# Designing a Minibinder for the Helix and Strand Surface of a GNAT Acetyltransferase

A surface that mixes nonpolar side chains, charges and exposed backbone sets a binder conflicting tasks. It must cover the nonpolar atoms closely, yet leave no polar group buried without a partner. The site considered here is such a surface, on a GNAT superfamily N-acetyltransferase from Pseudonocardiaceae, and the binder is a 94-residue miniprotein.

Target sequence: MSTVTVRRATAASADVVADMWVRAAAALARAGLDQWQYPVKLHNIHAAIAAGTCWLASDSFGAIVGTITLDQDADPEMWPPEDRPADAFYLHRMITEPAAKGVELGSALIDWSARRAVEAGRKWIRLDAWRSNPGLWKYYADRGFELVRVVPHPSGSGACFQRDATIQLGHGPTVRTAA

Starting binder sequence: RRYGRVLKSYEFDLDDDDDEGYRETLYLFFYKNDGLYEVFVVYYVENLETGKGDILVFDLIVSKDEFESAEELAKKAYERFKDEIEEFRERLFE

All structures and effects described here come from computation, and none has been measured in an experiment. Each variant is built from and compared with the template, meaning the best design up to that point. Substitutions always refer to the binder.

In the starting model, the binder's four-stranded sheet lies across a target helix bearing P134, G135, W137, K138, A141 and D142. The binder's N-terminal loop runs beside the target strand that includes L147. Elsewhere, the sheet reaches the target loops around G32 and R131.

## The sheet face and the N-terminal loop

The first variant is R23→Q/Y27→E/D54→Q/I55→N. On binder strand 2, R23 hydrogen-bonds to the backbone of target A31, while Y27 covers target P134 and G135 and bonds to the G135 backbone. On strand 4, D54 forms a salt bridge with target R131, and I55 rests against R131, P134 and W137. The combination is predicted to be strongly deleterious, and the variant has no reliable placement on the target. Polar groups probably make poor cover for proline and tryptophan rings, and the salt bridge loses its acid, but these effects cannot be separated.

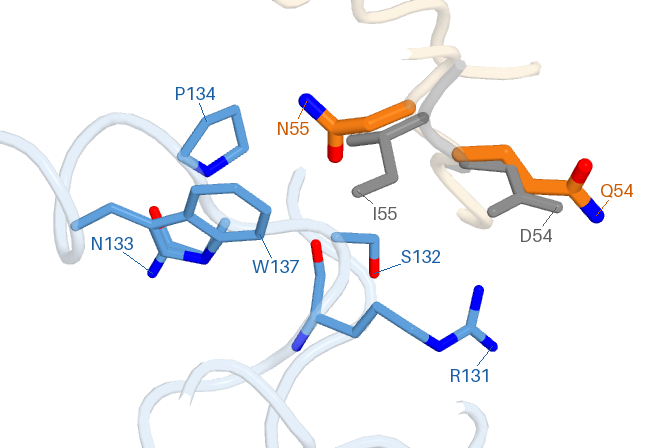
Binder substitutions I55→N and D54→Q near target R131, P134 and W137, with old side chains in gray, new ones in orange and target residues in blue. Each close-up shows one of several predicted models, with close polar atoms joined by dashes; the text goes by what most predictions agree on, which may be fewer bonds.

In R2→D/G4→Q/Y10→M/F40→H, two substitutions fall in the N-terminal loop, where R2 pairs with target D83 and E146 despite lying near R149, and G4 bonds backbone to backbone with target L147. Y10 only grazes target K138, whereas F40, on strand 3, lies against W137, L147 and V150. Computed binding goes down sharply, and no dependable complex emerges. Aspartate would face two acids, glutamine may constrain a backbone that benefits from glycine's freedom, and histidine brings polarity to a nonpolar patch. Any of these could contribute.

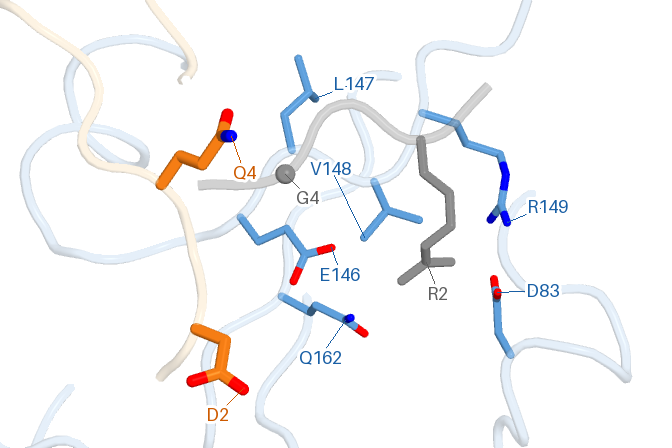
Binder R2→D and G4→Q beside target D83, E146, L147 and R149.

Y27→W/Y44→W/E46→G/L73→K enlarges two aromatic residues. One is Y27, over the target helix. The other, Y44 on strand 3, contacts target L33, S132 and P134 and hydrogen-bonds to the G32 backbone. E46 also leans on target G32, while L73, in the binder's helix, has no consistent target contact. This set is predicted to be damaging, and its orientation is uncertain. Glycine may loosen the strand and lysine may disturb the binder's own packing, so the result does not establish that either tryptophan is at fault.

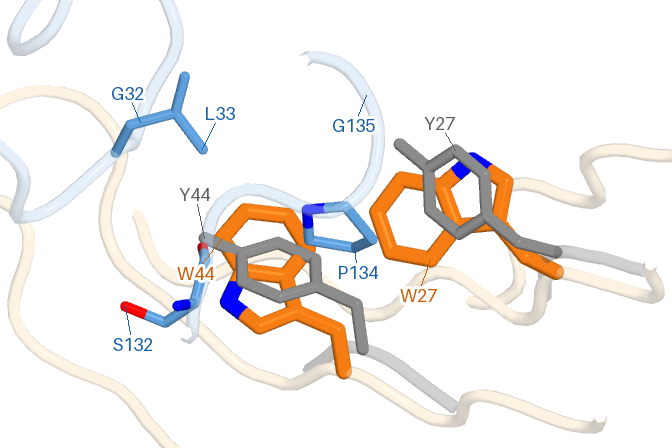
Binder Y44→W and Y27→W near target G32, L33, S132, P134 and G135.

The variant R2→K/F29→N/F40→L/Y44→F alters the salt-bridging R2, the nonpolar contact of F40 and the hydrogen-bonding Y44. It also replaces F29, on strand 2, which sits against target W137, K138 and A141. The changes are predicted to be highly deleterious, leaving the binding mode unresolved. Lysine keeps the charge, leucine stays hydrophobic and phenylalanine keeps the ring, though it loses the hydroxyl. F29→N is the greatest chemical departure and therefore a plausible cause, although it is not isolated here.

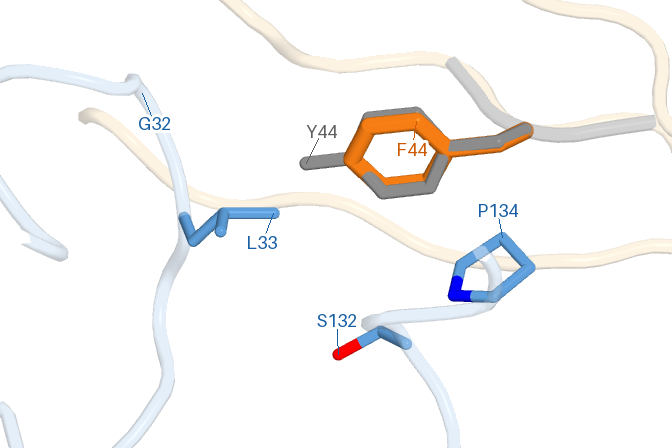
Binder Y44→F beside target G32, L33, S132 and P134.

R1→A/F29→N/Y31→I/G53→V combines the same replacement of F29 with substitutions at peripheral positions. R1 brushes target V148 and R149, G53 brushes D34 and S132, and Y31 makes no persistent contact. Computed binding falls steeply, with no trustworthy docking arrangement. Since only F29 has substantial contacts in the template, suspicion falls on the loss of its ring, though valine could also crowd the space at position 53.

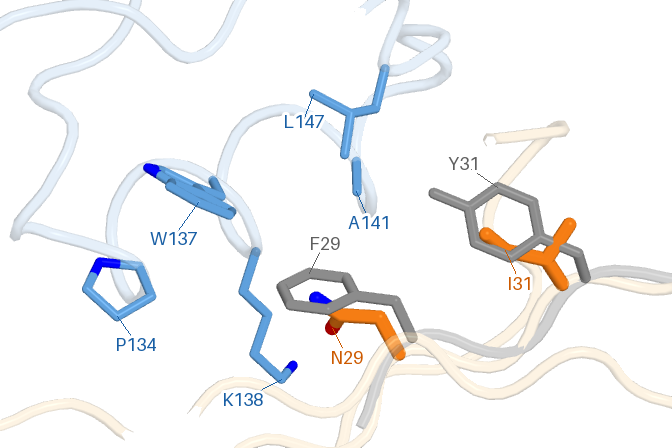
Binder F29→N and Y31→I near target W137, K138, A141 and L147.

In V6→L/E11→D/F29→N/I55→T, every substituted residue touches the target helix. V6 meets A141, E11 on strand 1 lies along K138, and F29 and I55 both contact W137. This variant is predicted to be severely damaging, and its position on the target is ill defined. Two of the side chains covering W137 become smaller and more polar, which probably leaves the indole poorly buried. All three variants containing F29→N fare badly, but each carries other changes, and the starting design remains the template.

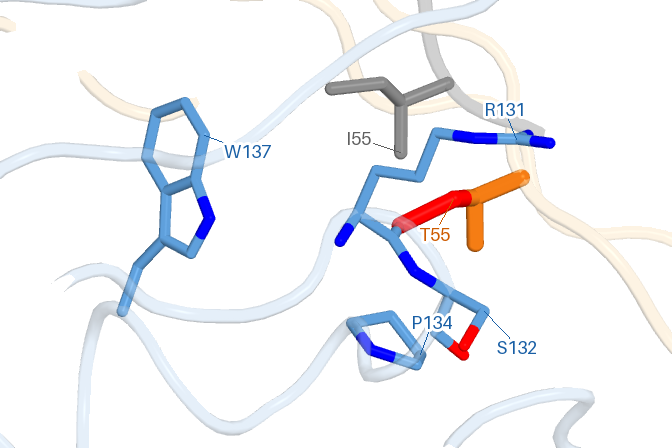
Binder I55→T beside target R131, S132, P134 and W137.

## The target loops and the helix surface

E46→N acts alone on a strand 3 residue that rests against target G32. It is predicted to be beneficial and becomes the new template. N46 keeps that contact and adds a hydrogen bond to the G32 backbone, while binder S9 loses its bond to target K138. The likely explanation is that an amide can donate a hydrogen bond to an exposed carbonyl, which a charged carboxylate cannot do.

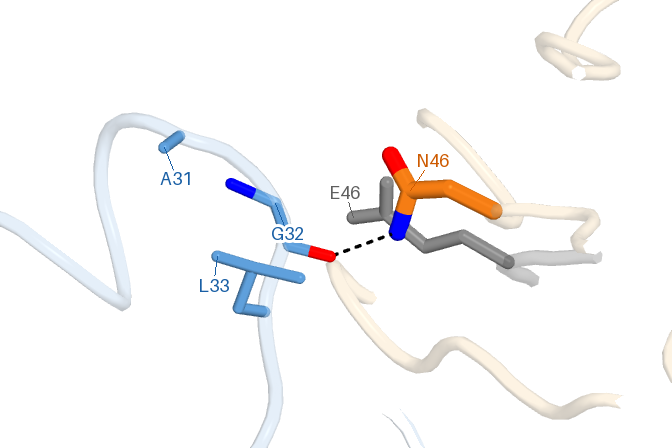
Binder E46→N next to target A31, G32 and L33.

D54→K reverses a charge on strand 4. In the present template D54 only skims target S132, although it pairs with R131 in the starting model. Computed binding goes down by a wide margin, and the complex cannot be modelled with confidence. The light contact with S132 hardly accounts for this. More probably, lysine is repelled by target R131, so that charge matters here even when a salt bridge is not evident.

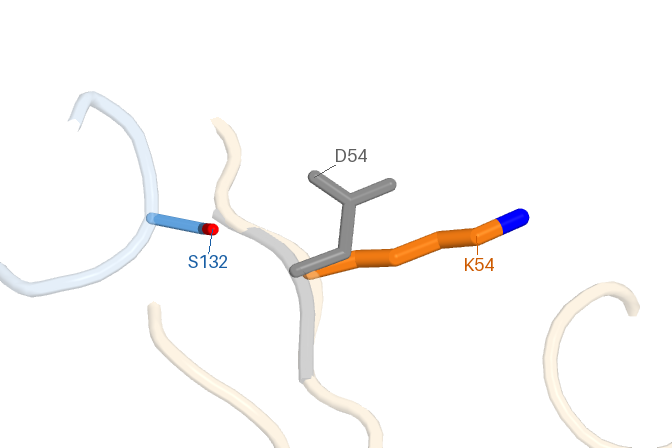
Binder D54→K near target S132.

F29→L replaces the ring that lies against target W137, K138 and A141 with a branched aliphatic group. The substitution is predicted to be strongly deleterious, and no settled binding mode is found. Because leucine is also nonpolar, hydrophobicity alone appears insufficient. The site seems to need the reach and flat face of phenylalanine, a reading consistent with the F29→N variants.

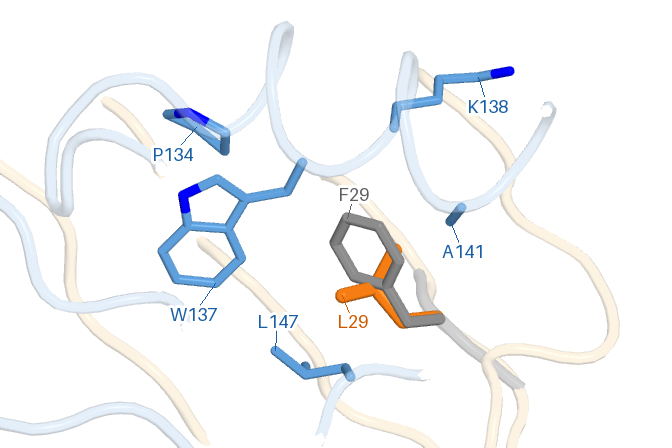
Binder F29→L with target P134, W137, K138 and A141.

S9→Y concerns a small residue on strand 1 that touches target K138 and hydrogen-bonds to D142. Computed binding drops heavily, and the variant's placement is unreliable. Tyrosine retains a hydroxyl but carries it much farther from the backbone. It probably cannot reproduce the short bond, and its ring may collide with the target helix.

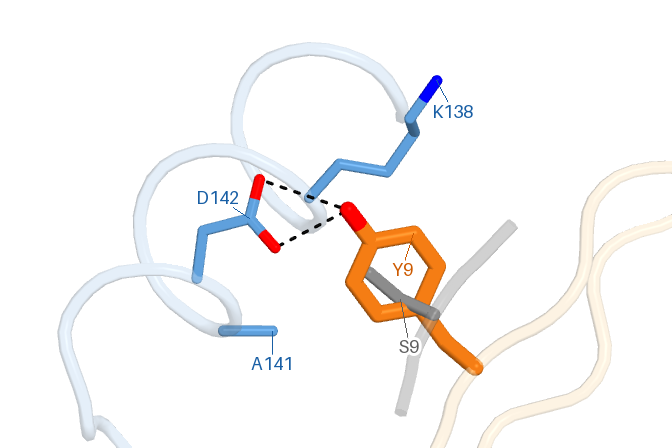
Binder S9→Y facing target K138, A141 and D142.

Y27→M removes the ring that, in this template, spreads over target P134, G135 and K138. It is predicted to be very damaging, with no well-defined complex. Glycine leaves a shallow patch on the helix beside the proline, and a rigid, flat side chain probably covers this better than a flexible thioether. The design carrying only E46→N remains the template.

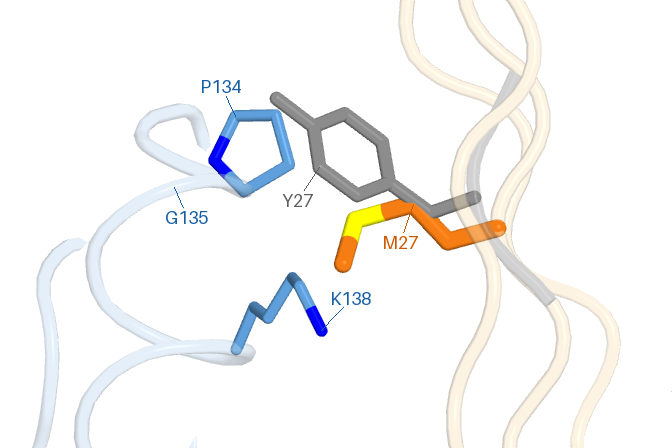
Binder Y27→M over target P134, G135 and K138.

## Strand 4 and the surface around P134 and W137

V57→E places an acid on strand 4, where valine has no regular contact with the target. The substitution is predicted to be strongly advantageous and is carried forward alongside E46→N. E57 makes only glancing contact with target W137 and V150, which does not explain a gain of this size. Its greater length or an altered charge balance may contribute, but neither is demonstrated.

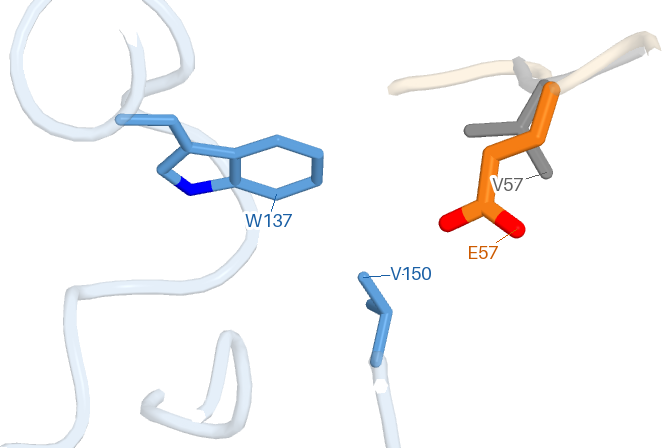
Binder V57→E near target W137 and V150.

Y27→W now appears by itself. In this template the tyrosine covers target P134, G135 and K138 and hydrogen-bonds to the G135 backbone. Computed binding goes down, and the template is unchanged. W27 covers the same residues but lacks the hydrogen bond. Binder G53 gains a backbone bond to target D34, while the contacts of S9 with D142, E11 with K138 and F29 with A141 disappear. The larger ring seems to suit the flat patch yet shift the sheet at a cost to its neighbors.

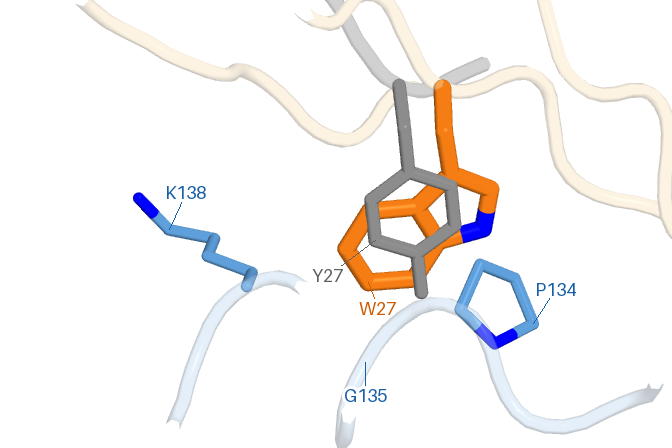
Binder Y27→W against target P134, G135 and K138.

R23→L/Y27→W/F40→L/Y44→W joins that substitution with three others. In the template, R23 barely reaches target A31, F40 contacts W137, L147 and V150, and Y44 lies on L33, S132 and P134 while bonding to the G32 backbone. The combination is predicted to be beneficial and becomes the template.

W44 keeps the tyrosine's packing partners but bonds to the backbone of target S132 instead, and W27 still covers P134, G135 and K138. L23 just grazes target G32, and L40 has only light contact with W137 and L147. Binder F29 now reaches P134, E57 settles against V150, and G53 bonds to D34. Meanwhile, S9 loses its contacts with K138 and D142, and E11 loses its contact with K138.

The sheet appears to reseat itself around P134, though no single substitution can be credited. Y27→W is unfavorable alone, and both tryptophans and L40 occur in earlier variants with lower computed binding, so their value probably depends on the surrounding sequence.

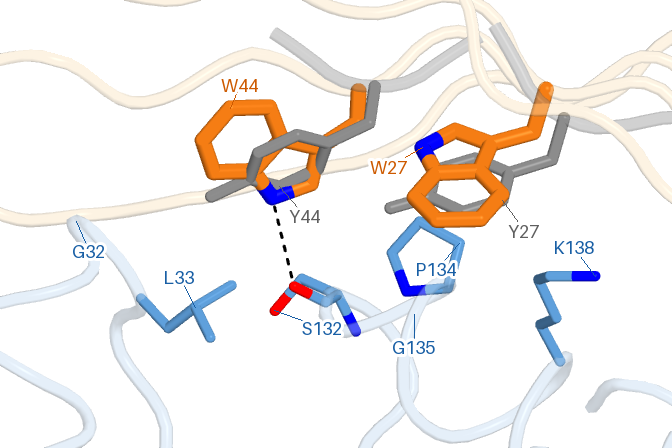
Binder Y44→W and Y27→W with target L33, S132, P134, G135 and K138.

G53→A adds a methyl group to the strand 4 residue whose backbone now bonds to target D34. The change is predicted to be neutral, and the template keeps its glycine. A53 rests against D34 without the hydrogen bond, so a small packing gain may offset a small polar loss.

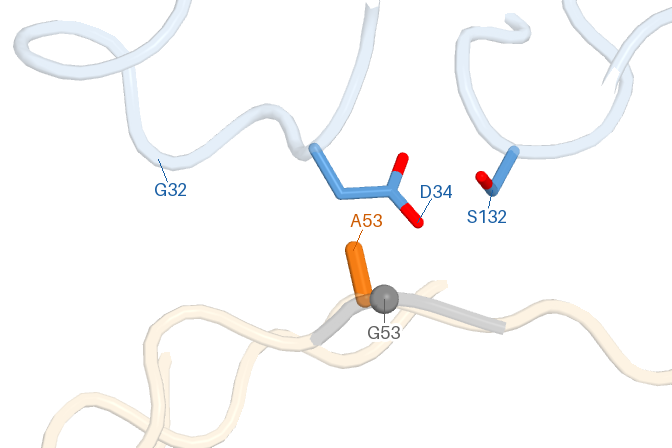
Binder G53→A near target G32, D34 and S132.

## The interface as a whole

The best design carries R23→L/Y27→W/F40→L/Y44→W/E46→N/V57→E. Its computed binding is far above that of the starting design, and its interface is modelled with confidence.

Final binder sequence: RRYGRVLKSYEFDLDDDDDEGYLETLWLFFYKNDGLYEVLVVYWVNNLETGKGDILEFDLIVSKDEFESAEELAKKAYERFKDEIEEFRERLFE

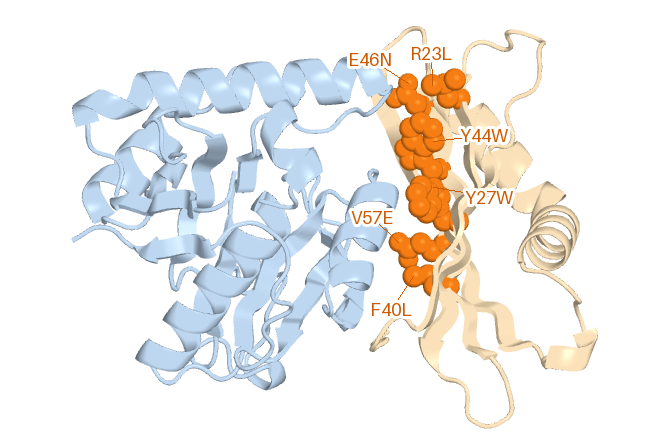
The final complex, with the target in pale blue, the binder in pale orange and side chains that differ from the start as orange spheres.

The predictions favor broad nonpolar cover for the target helix around P134 and W137. Binder position 29 is best served by phenylalanine, and position 27 by an aromatic ring, with tyrosine preferred unless tryptophan arrives with accompanying changes. An aromatic residue at 44 and the aliphatic V42 and I55 complete this surface, although these positions are not tested singly.

Around that center, the models favor an amide at 46 for the target G32 backbone, an acid at 54 facing R131, and glutamate at 57 beside V150. Small residues suit position 9, which bonds to target K138 in the final model, and position 53, where glycine and alanine perform alike. The N-terminal loop retains its backbone pairing with target L147 and V148 and the salt bridge from R2 to D83. The changes to avoid, on these predictions, are the loss of a ring at 27 or 29, a positive charge at 54, bulk at 9 and, less certainly, small polar side chains over target W137.